Scientist: A loop phenylalanine stands out at this site on a DUF1579 domain-containing protein from Alphaproteobacteria.

The target sequence is: MKADLVEEHRWLQQLAGRWRVTFDPPGESEKQAHAAWEDKTRSLGGAWIVSEMTGTMPDGSAATNILTLGYDPARKRYVGSFASSVMTHLWVYEGMLDDTGKVLTLDCEGPDFANPGRTARYQDIITIKDGDSRNFSSRIRNADGTWKPVMSSDYKRIPAA

The starting minibinder is: MSERLEKYRQLAIEQIKKYVPEVDVSDDTEDEDINELLFEYGAEVNSMYWHGVLIEFSYLIRQ

Co-folded model of the target and the binder:
Amino acid sequence: MKADLVEEHRWLQQLAGRWRVTFDPPGESEKQAHAAWEDKTRSLGGAWIVSEMTGTMPDGSAATNILTLGYDPARKRYVGSFASSVMTHLWVYEGMLDDTGKVLTLDCEGPDFANPGRTARYQDIITIKDGDSRNFSSRIRNADGTWKPVMSSDYKRIPAA
Amino acid sequence: MSERLEKYRQLAIEQIKKYVPEVDVSDDTEDEDINELLFEYGAEVNSMYWHGVLIEFSYLIRQ
């Protein structure tokens, strides 16, 4: 009737809720001229979460992103996908939680934004700060095997109505 | 050059001028150089707007 849930499935459920997404540019004003983004993340049967993030692109058009995360006990890996209304590439995740239980690192591949026409390895990293705050950051792997940060965003929980 | 590409090109130049004023960019700057600047400074600026411009511009110049 229900899936056999393990601790890793339950760990994902803390991501559920409504979140205001803000960016933390060094030395940048907290006001970005072109919109704040909002996230609504729901549980799917306790086994998955499904995040729907909405906002506005620089040209004023609407954008929607869908993130799905779960855990495959047979593989002992977190799994998932990311799709955006502004891309045709499906990001496919495989990841692991660190020993602190606070940092989920999701490996994936996608377009190399520095070298159009090529693919690159990325890591999208979810860091739990507390029950009402978390971070989502991204880094790309350089040709020499080092990592370059791409972005970092802070999620602050919007209380339930 | 498509209208969407030109629009994002102008948005990219504006972002670079605003946040990295020490870098010399203009309408004469090559598209690949603009893309490289967007990528190079993206983590430091760390703005959703900037990343949206990078993503779209890099896609559009790839055609």

Colleague: That is target F113, which meets the binder's second and third helices. Nearby are the target's strand residues F23, W37 and M151, and a loop carrying P58 and D59. Every structure and effect we discuss is computed, so real binding may differ.

Scientist: Assume R62D is introduced into the binder. Is binding predicted to drop?

Colleague: No, it's predicted to rise. In helix 3, R62 rests against target P116 and G117. Aspartate keeps the P116 contact and hydrogen-bonds to the G117 backbone, which may explain the gain. Binder Y8 also gains a bond to the target D59 backbone, while binder I55 loses target M87. This design becomes the incumbent, the best so far, on which the next mutation is made.

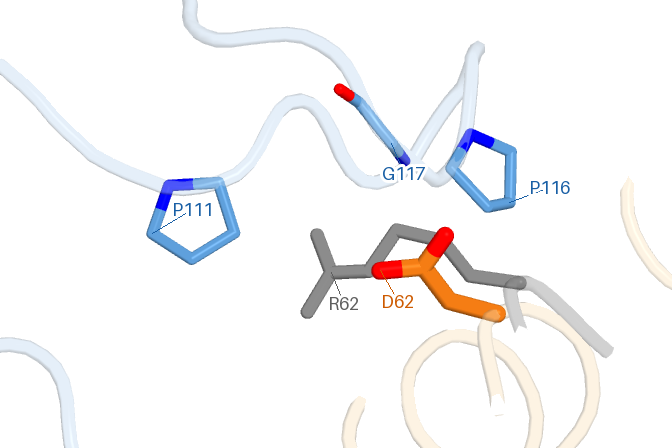
R62D beside target P111, P116 and G117, with the old side chain gray, the new one orange and target residues blue. Here and below, any dashes link polar atoms that lie close in one sampled model; the text follows the consensus of the predictions, so the two can differ.

Scientist: Can you tell me whether V53I damages the interface?

Colleague: No, binding likely holds. Either side chain leans on target P58 from helix 3, so the extra carbon apparently adds little. Binder H51 loses touch with target F23. The incumbent stays.

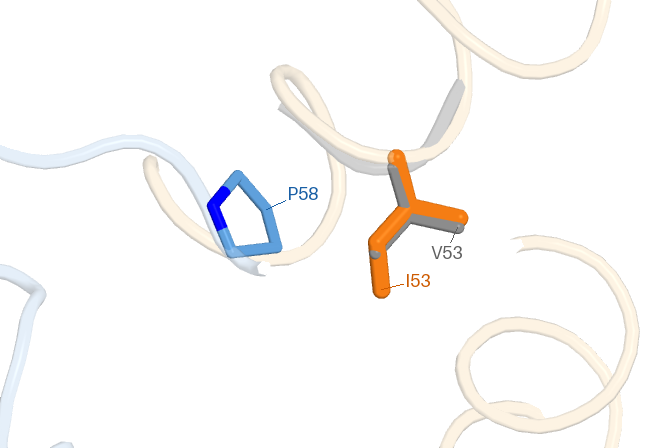
V53I beside target P58.

Scientist: In short, what is the expected effect of H51F?

Colleague: It's expected to enhance binding. In helix 3, histidine touches target F23 and M151, whereas phenylalanine touches V150 and M151. A nonpolar ring plausibly suits these greasy strand residues better. H51F joins the incumbent.

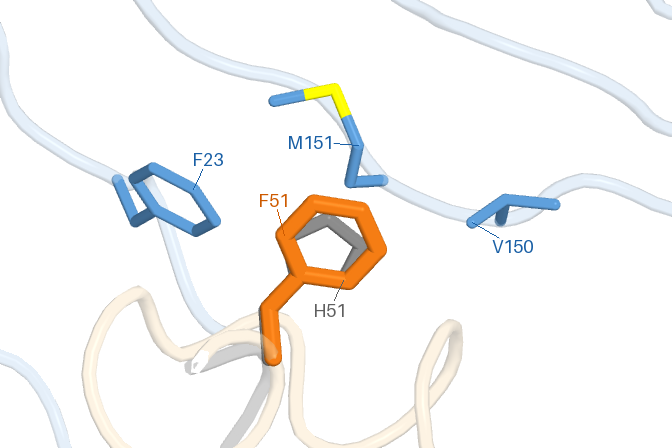
H51F among target F23, V150 and M151.

Scientist: Suppose we add S47F. Does predicted binding fall?

Colleague: Yes, sharply. This serine, in the loop before helix 3, only grazes target F23, S29 and Q32. With phenylalanine, the binder has no reliable placement. Perhaps the loop cannot house a large ring. We keep serine.

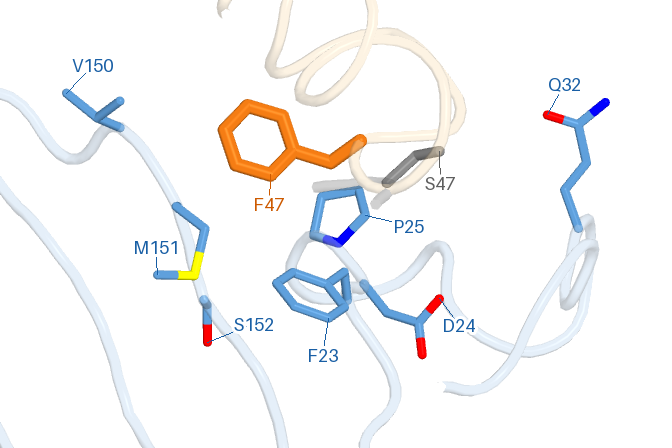
S47F near target F23, Q32 and M151.

Scientist: Does I55V harm the interface?

Colleague: No, binding likely stays level. In the incumbent's helix 3, I55 reaches both target M87 and F113. The shorter valine keeps only F113, suggesting that the M87 contact is dispensable here. With nothing gained, isoleucine stays.

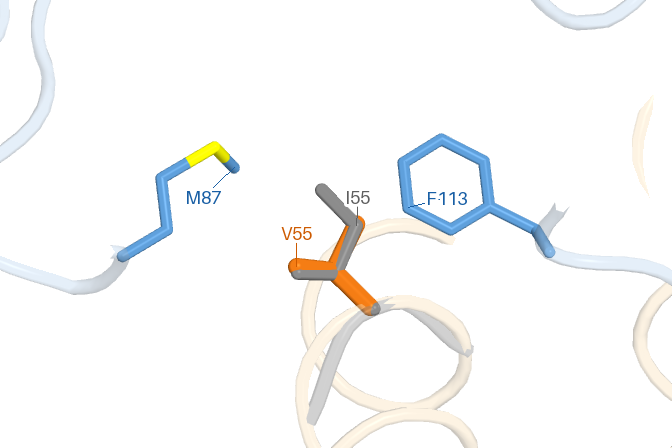
I55V beside target M87 and F113.

Scientist: What should I expect from F39A, Y49G and L54E together?

Colleague: Much weaker predicted binding. F39, in helix 2, lies against target A114, I140 and K148. In helix 3, Y49 meets target Q32, H34 and P58, and L54 meets F113. The mutations remove two rings and put a charge near a nonpolar surface. The complex becomes uncertain, and no single mutation can be blamed. None is kept.

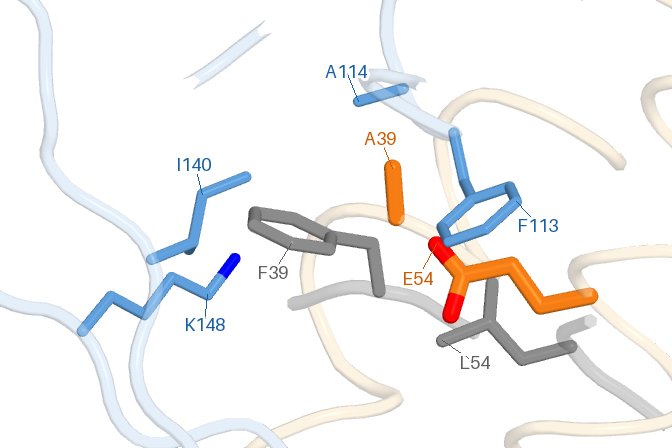
F39A and L54E near target F113, A114, I140 and K148.

Scientist: Assume M48Y is introduced. Is binding predicted to drop?

Colleague: Yes, it's predicted to drop. Early in helix 3, methionine nestles against target V21, F23 and W37. Tyrosine keeps the latter two and hydrogen-bonds to W37, while binder N46 gains a bond to the target P25 backbone. But binder Y8 loses a bond to target D59, and binder E56 loses target M57. The rigid ring may fit less comfortably, so methionine stays.

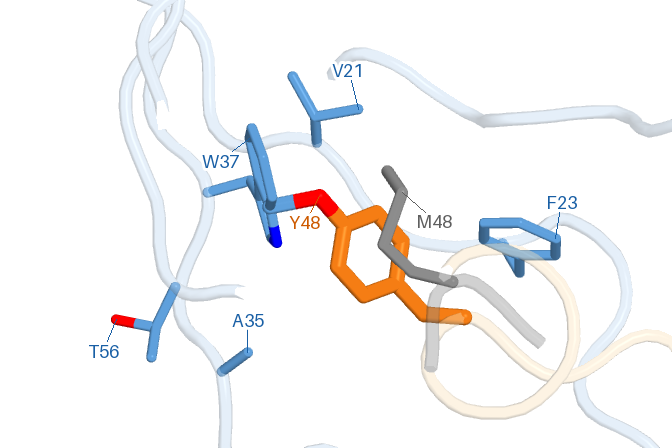
M48Y beside target V21, F23 and W37.

Scientist: Can you tell me whether K7Q, V53P and E56D together damage the interface?

Colleague: Yes, binding likely suffers badly. K7, in helix 1, touches target D59, while V53 and E56 touch target P58 and M57. The mutant has no dependable binding position. Proline could disrupt helix 3, but losing lysine's charge or shortening the acid could also matter. The incumbent stands.

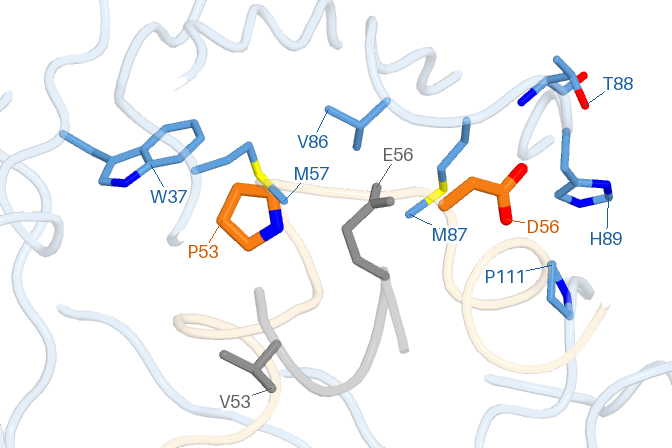
V53P and E56D near target W37, M57 and M87, with the variant laid onto the earlier design's pose.

Scientist: Briefly, what is the expected effect of K7H?

Colleague: It's expected to diminish binding greatly. Lysine lies against target D59, but histidine makes no consistent contact. Neighboring binder Y8 also loses its packing on target P58 and D59 and its bond to the D59 backbone. A long, positive side chain may help hold helix 1 beside that acidic loop. K7 stays.

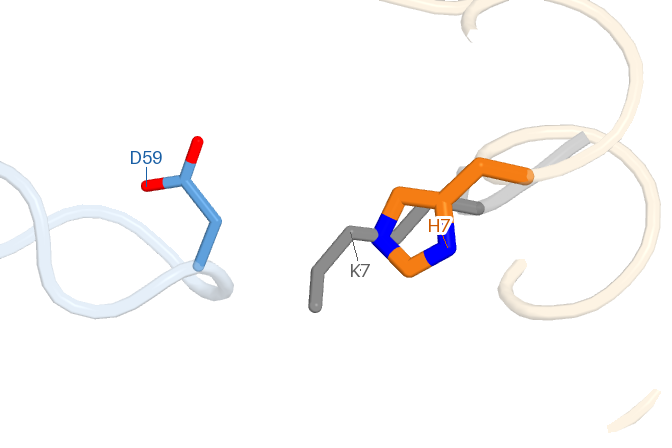
K7H near target D59.

Scientist: Suppose we make M48T. Does predicted binding fall?

Colleague: Yes, it falls. Threonine still touches target F23 and W37 but, unlike methionine, misses V21. As with tyrosine, the shape may be less suitable than a long, flexible chain, and threonine is also a poor helix former. We discard it.

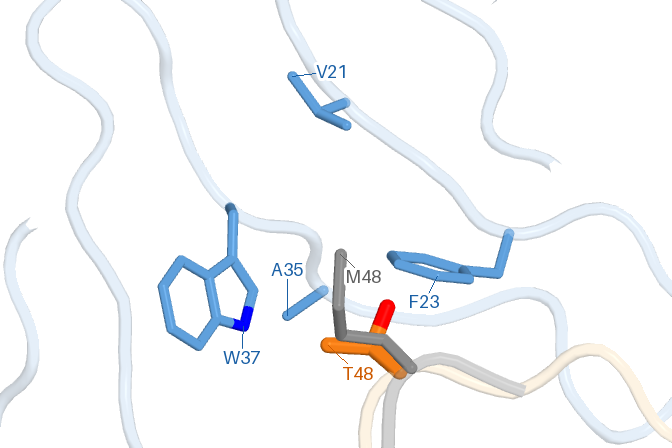
M48T beside target V21, F23 and W37.

Scientist: Do F51E, I55A and I61F together harm the interface?

Colleague: Yes, binding likely suffers severely. Along helix 3, F51 covers target V150 and M151, I55 covers M87 and F113, and I61 meets P116. The mutant cannot be placed with confidence. Charge on a nonpolar patch, lost packing and added bulk are all possible causes that this design cannot separate. The incumbent is unchanged.

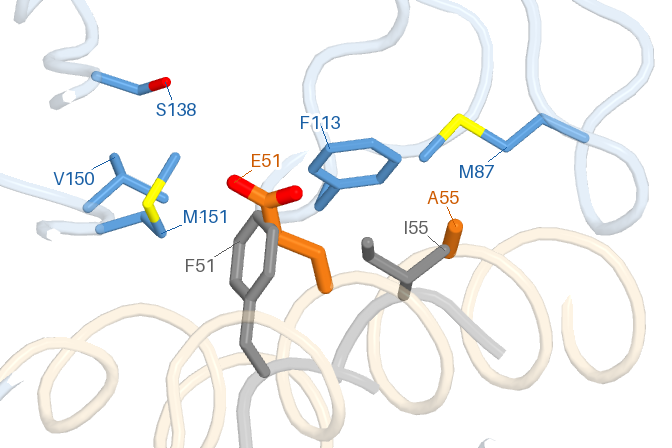
F51E and I55A near target M87, F113, V150 and M151.

Scientist: What is the expected effect of F39N?

Colleague: It's expected to enhance binding. Phenylalanine packs against target A114, I140 and K148. Asparagine gives up I140 but sits against F113 and A114 and hydrogen-bonds to their backbone, while its own backbone bonds to K148. Binder S58 also gains a bond to the target F113 backbone. That loop seems to reward a polar partner more than bulk. F39N is carried forward.

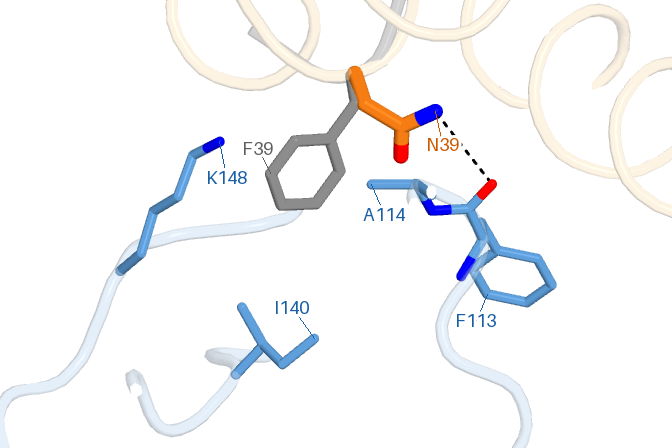
F39N among target F113, A114, I140 and K148.

Scientist: Assume M48Q, V53I and Y59F go in together. Is binding predicted to drop?

Colleague: No, it's predicted to rise. Q48 keeps methionine's contacts with target F23 and W37, and I53 keeps valine's with P58. Binder Y59, in helix 3, only brushes target T88, whereas F59 settles against M87, P111 and F113. That nonpolar packing is a tempting explanation, and V53I alone made little difference earlier, but the credit belongs to the set. All three enter the incumbent.

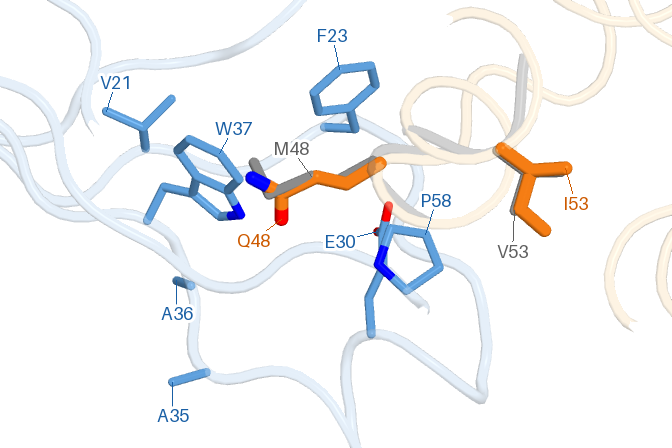
M48Q and V53I near target F23, W37 and P58.

Scientist: Can you tell me whether G52Y damages the interface?

Colleague: Yes, binding likely suffers heavily. This helix 3 glycine hardly reaches target M57 and P58. Tyrosine presses on W37 and M57 and hydrogen-bonds to N65, but the binder shifts. Binder N39 and N46 lose bonds to the backbone of target A114 and S152 respectively, and binder A43 loses target V150. The ring probably wedges the surfaces apart. Glycine stays.

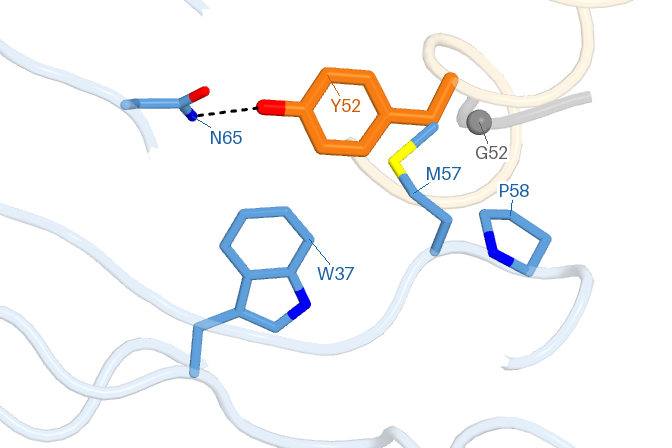
G52Y among target W37, M57, P58 and N65.

Scientist: In short, what do you expect from G52F?

Colleague: Greatly diminished predicted binding. Where glycine makes little contact, phenylalanine meets target F23, W37, M57 and P58. Yet binder A43 and N46 again lose their hold on target V150 and S152, and binder Q48 loses target W37. Both rings cost contacts elsewhere, which points to bulk rather than the hydroxyl. We keep the incumbent.

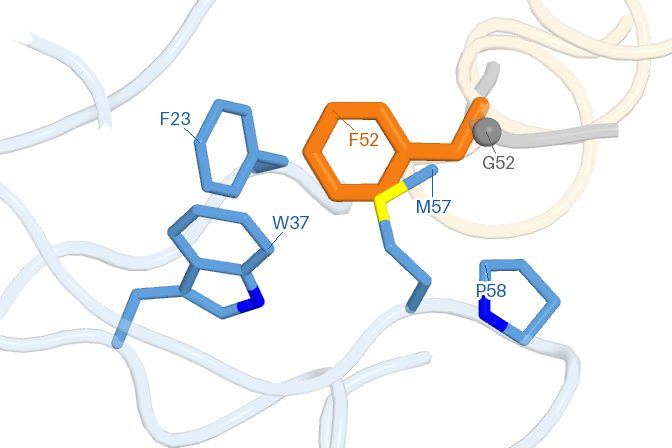
G52F among target F23, W37, M57 and P58.

Scientist: Suppose we introduce N39P. Does predicted binding fall?

Colleague: Yes, steeply. Proline touches target A114 and makes a backbone bond to K148, but loses asparagine's F113 packing and its bond to the A114 backbone. Binder A43 loses target V150, and binder F59 loses target M87 and P111. Proline lacks the side-chain amide and may also distort helix 2. N39 stays.

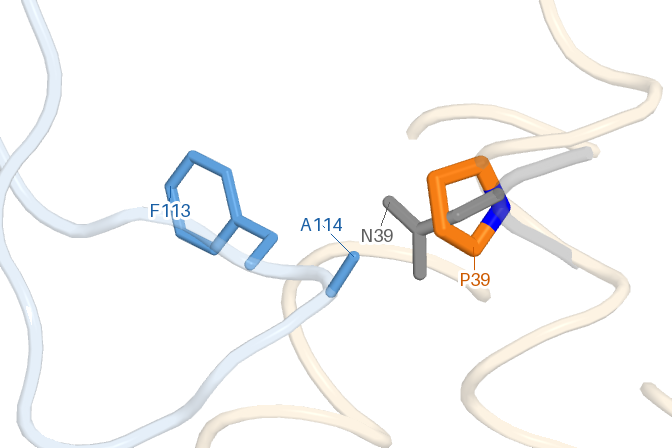
N39P beside target F113 and A114.

Scientist: Which design is best overall?

Colleague: The incumbent carrying F39N, M48Q, H51F, V53I, Y59F and R62D. Its interface is modelled with confidence, and its predicted binding is far better than at the start.

Its sequence is: MSERLEKYRQLAIEQIKKYVPEVDVSDDTEDEDINELLNEYGAEVNSQYWFGILIEFSFLIDQ

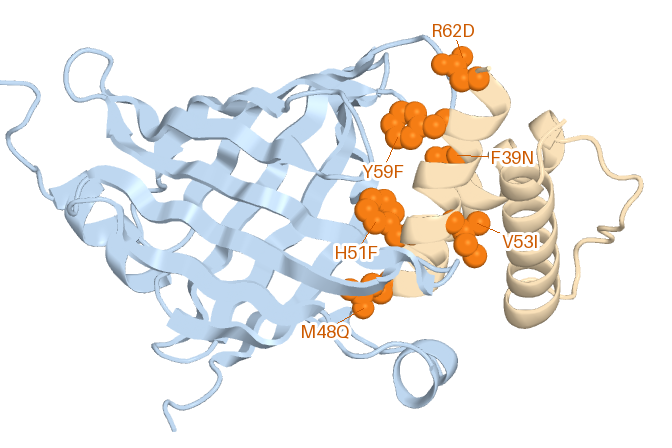
The whole final complex, with the target pale blue, the binder pale orange and side chains that differ from the start as orange spheres.

Scientist: What does this target want from a binder?

Colleague: The predictions favor nonpolar packing edged with hydrogen bonds to the target's backbone. Binder L54, I55 and F59 surround target F113, and valine is tolerated at 55. Binder N35, N39 and S58 supply small polar groups for that loop's backbone, and aspartate is preferred to arginine at binder position 62, beside target P116.

On the strands, they favor a nonpolar ring at binder position 51 against target V150 and M151, and a flexible methionine or glutamine at 48 against target F23 and W37, though glutamine appears only in combination. Binder Y8, L11, Y49 and I53 cover target P58.

In the binder, they argue against histidine in place of K7, proline at 39, phenylalanine at 47, and tyrosine or threonine at 48. They also favor keeping glycine at 52, where a ring gains local contacts at the expense of the wider interface.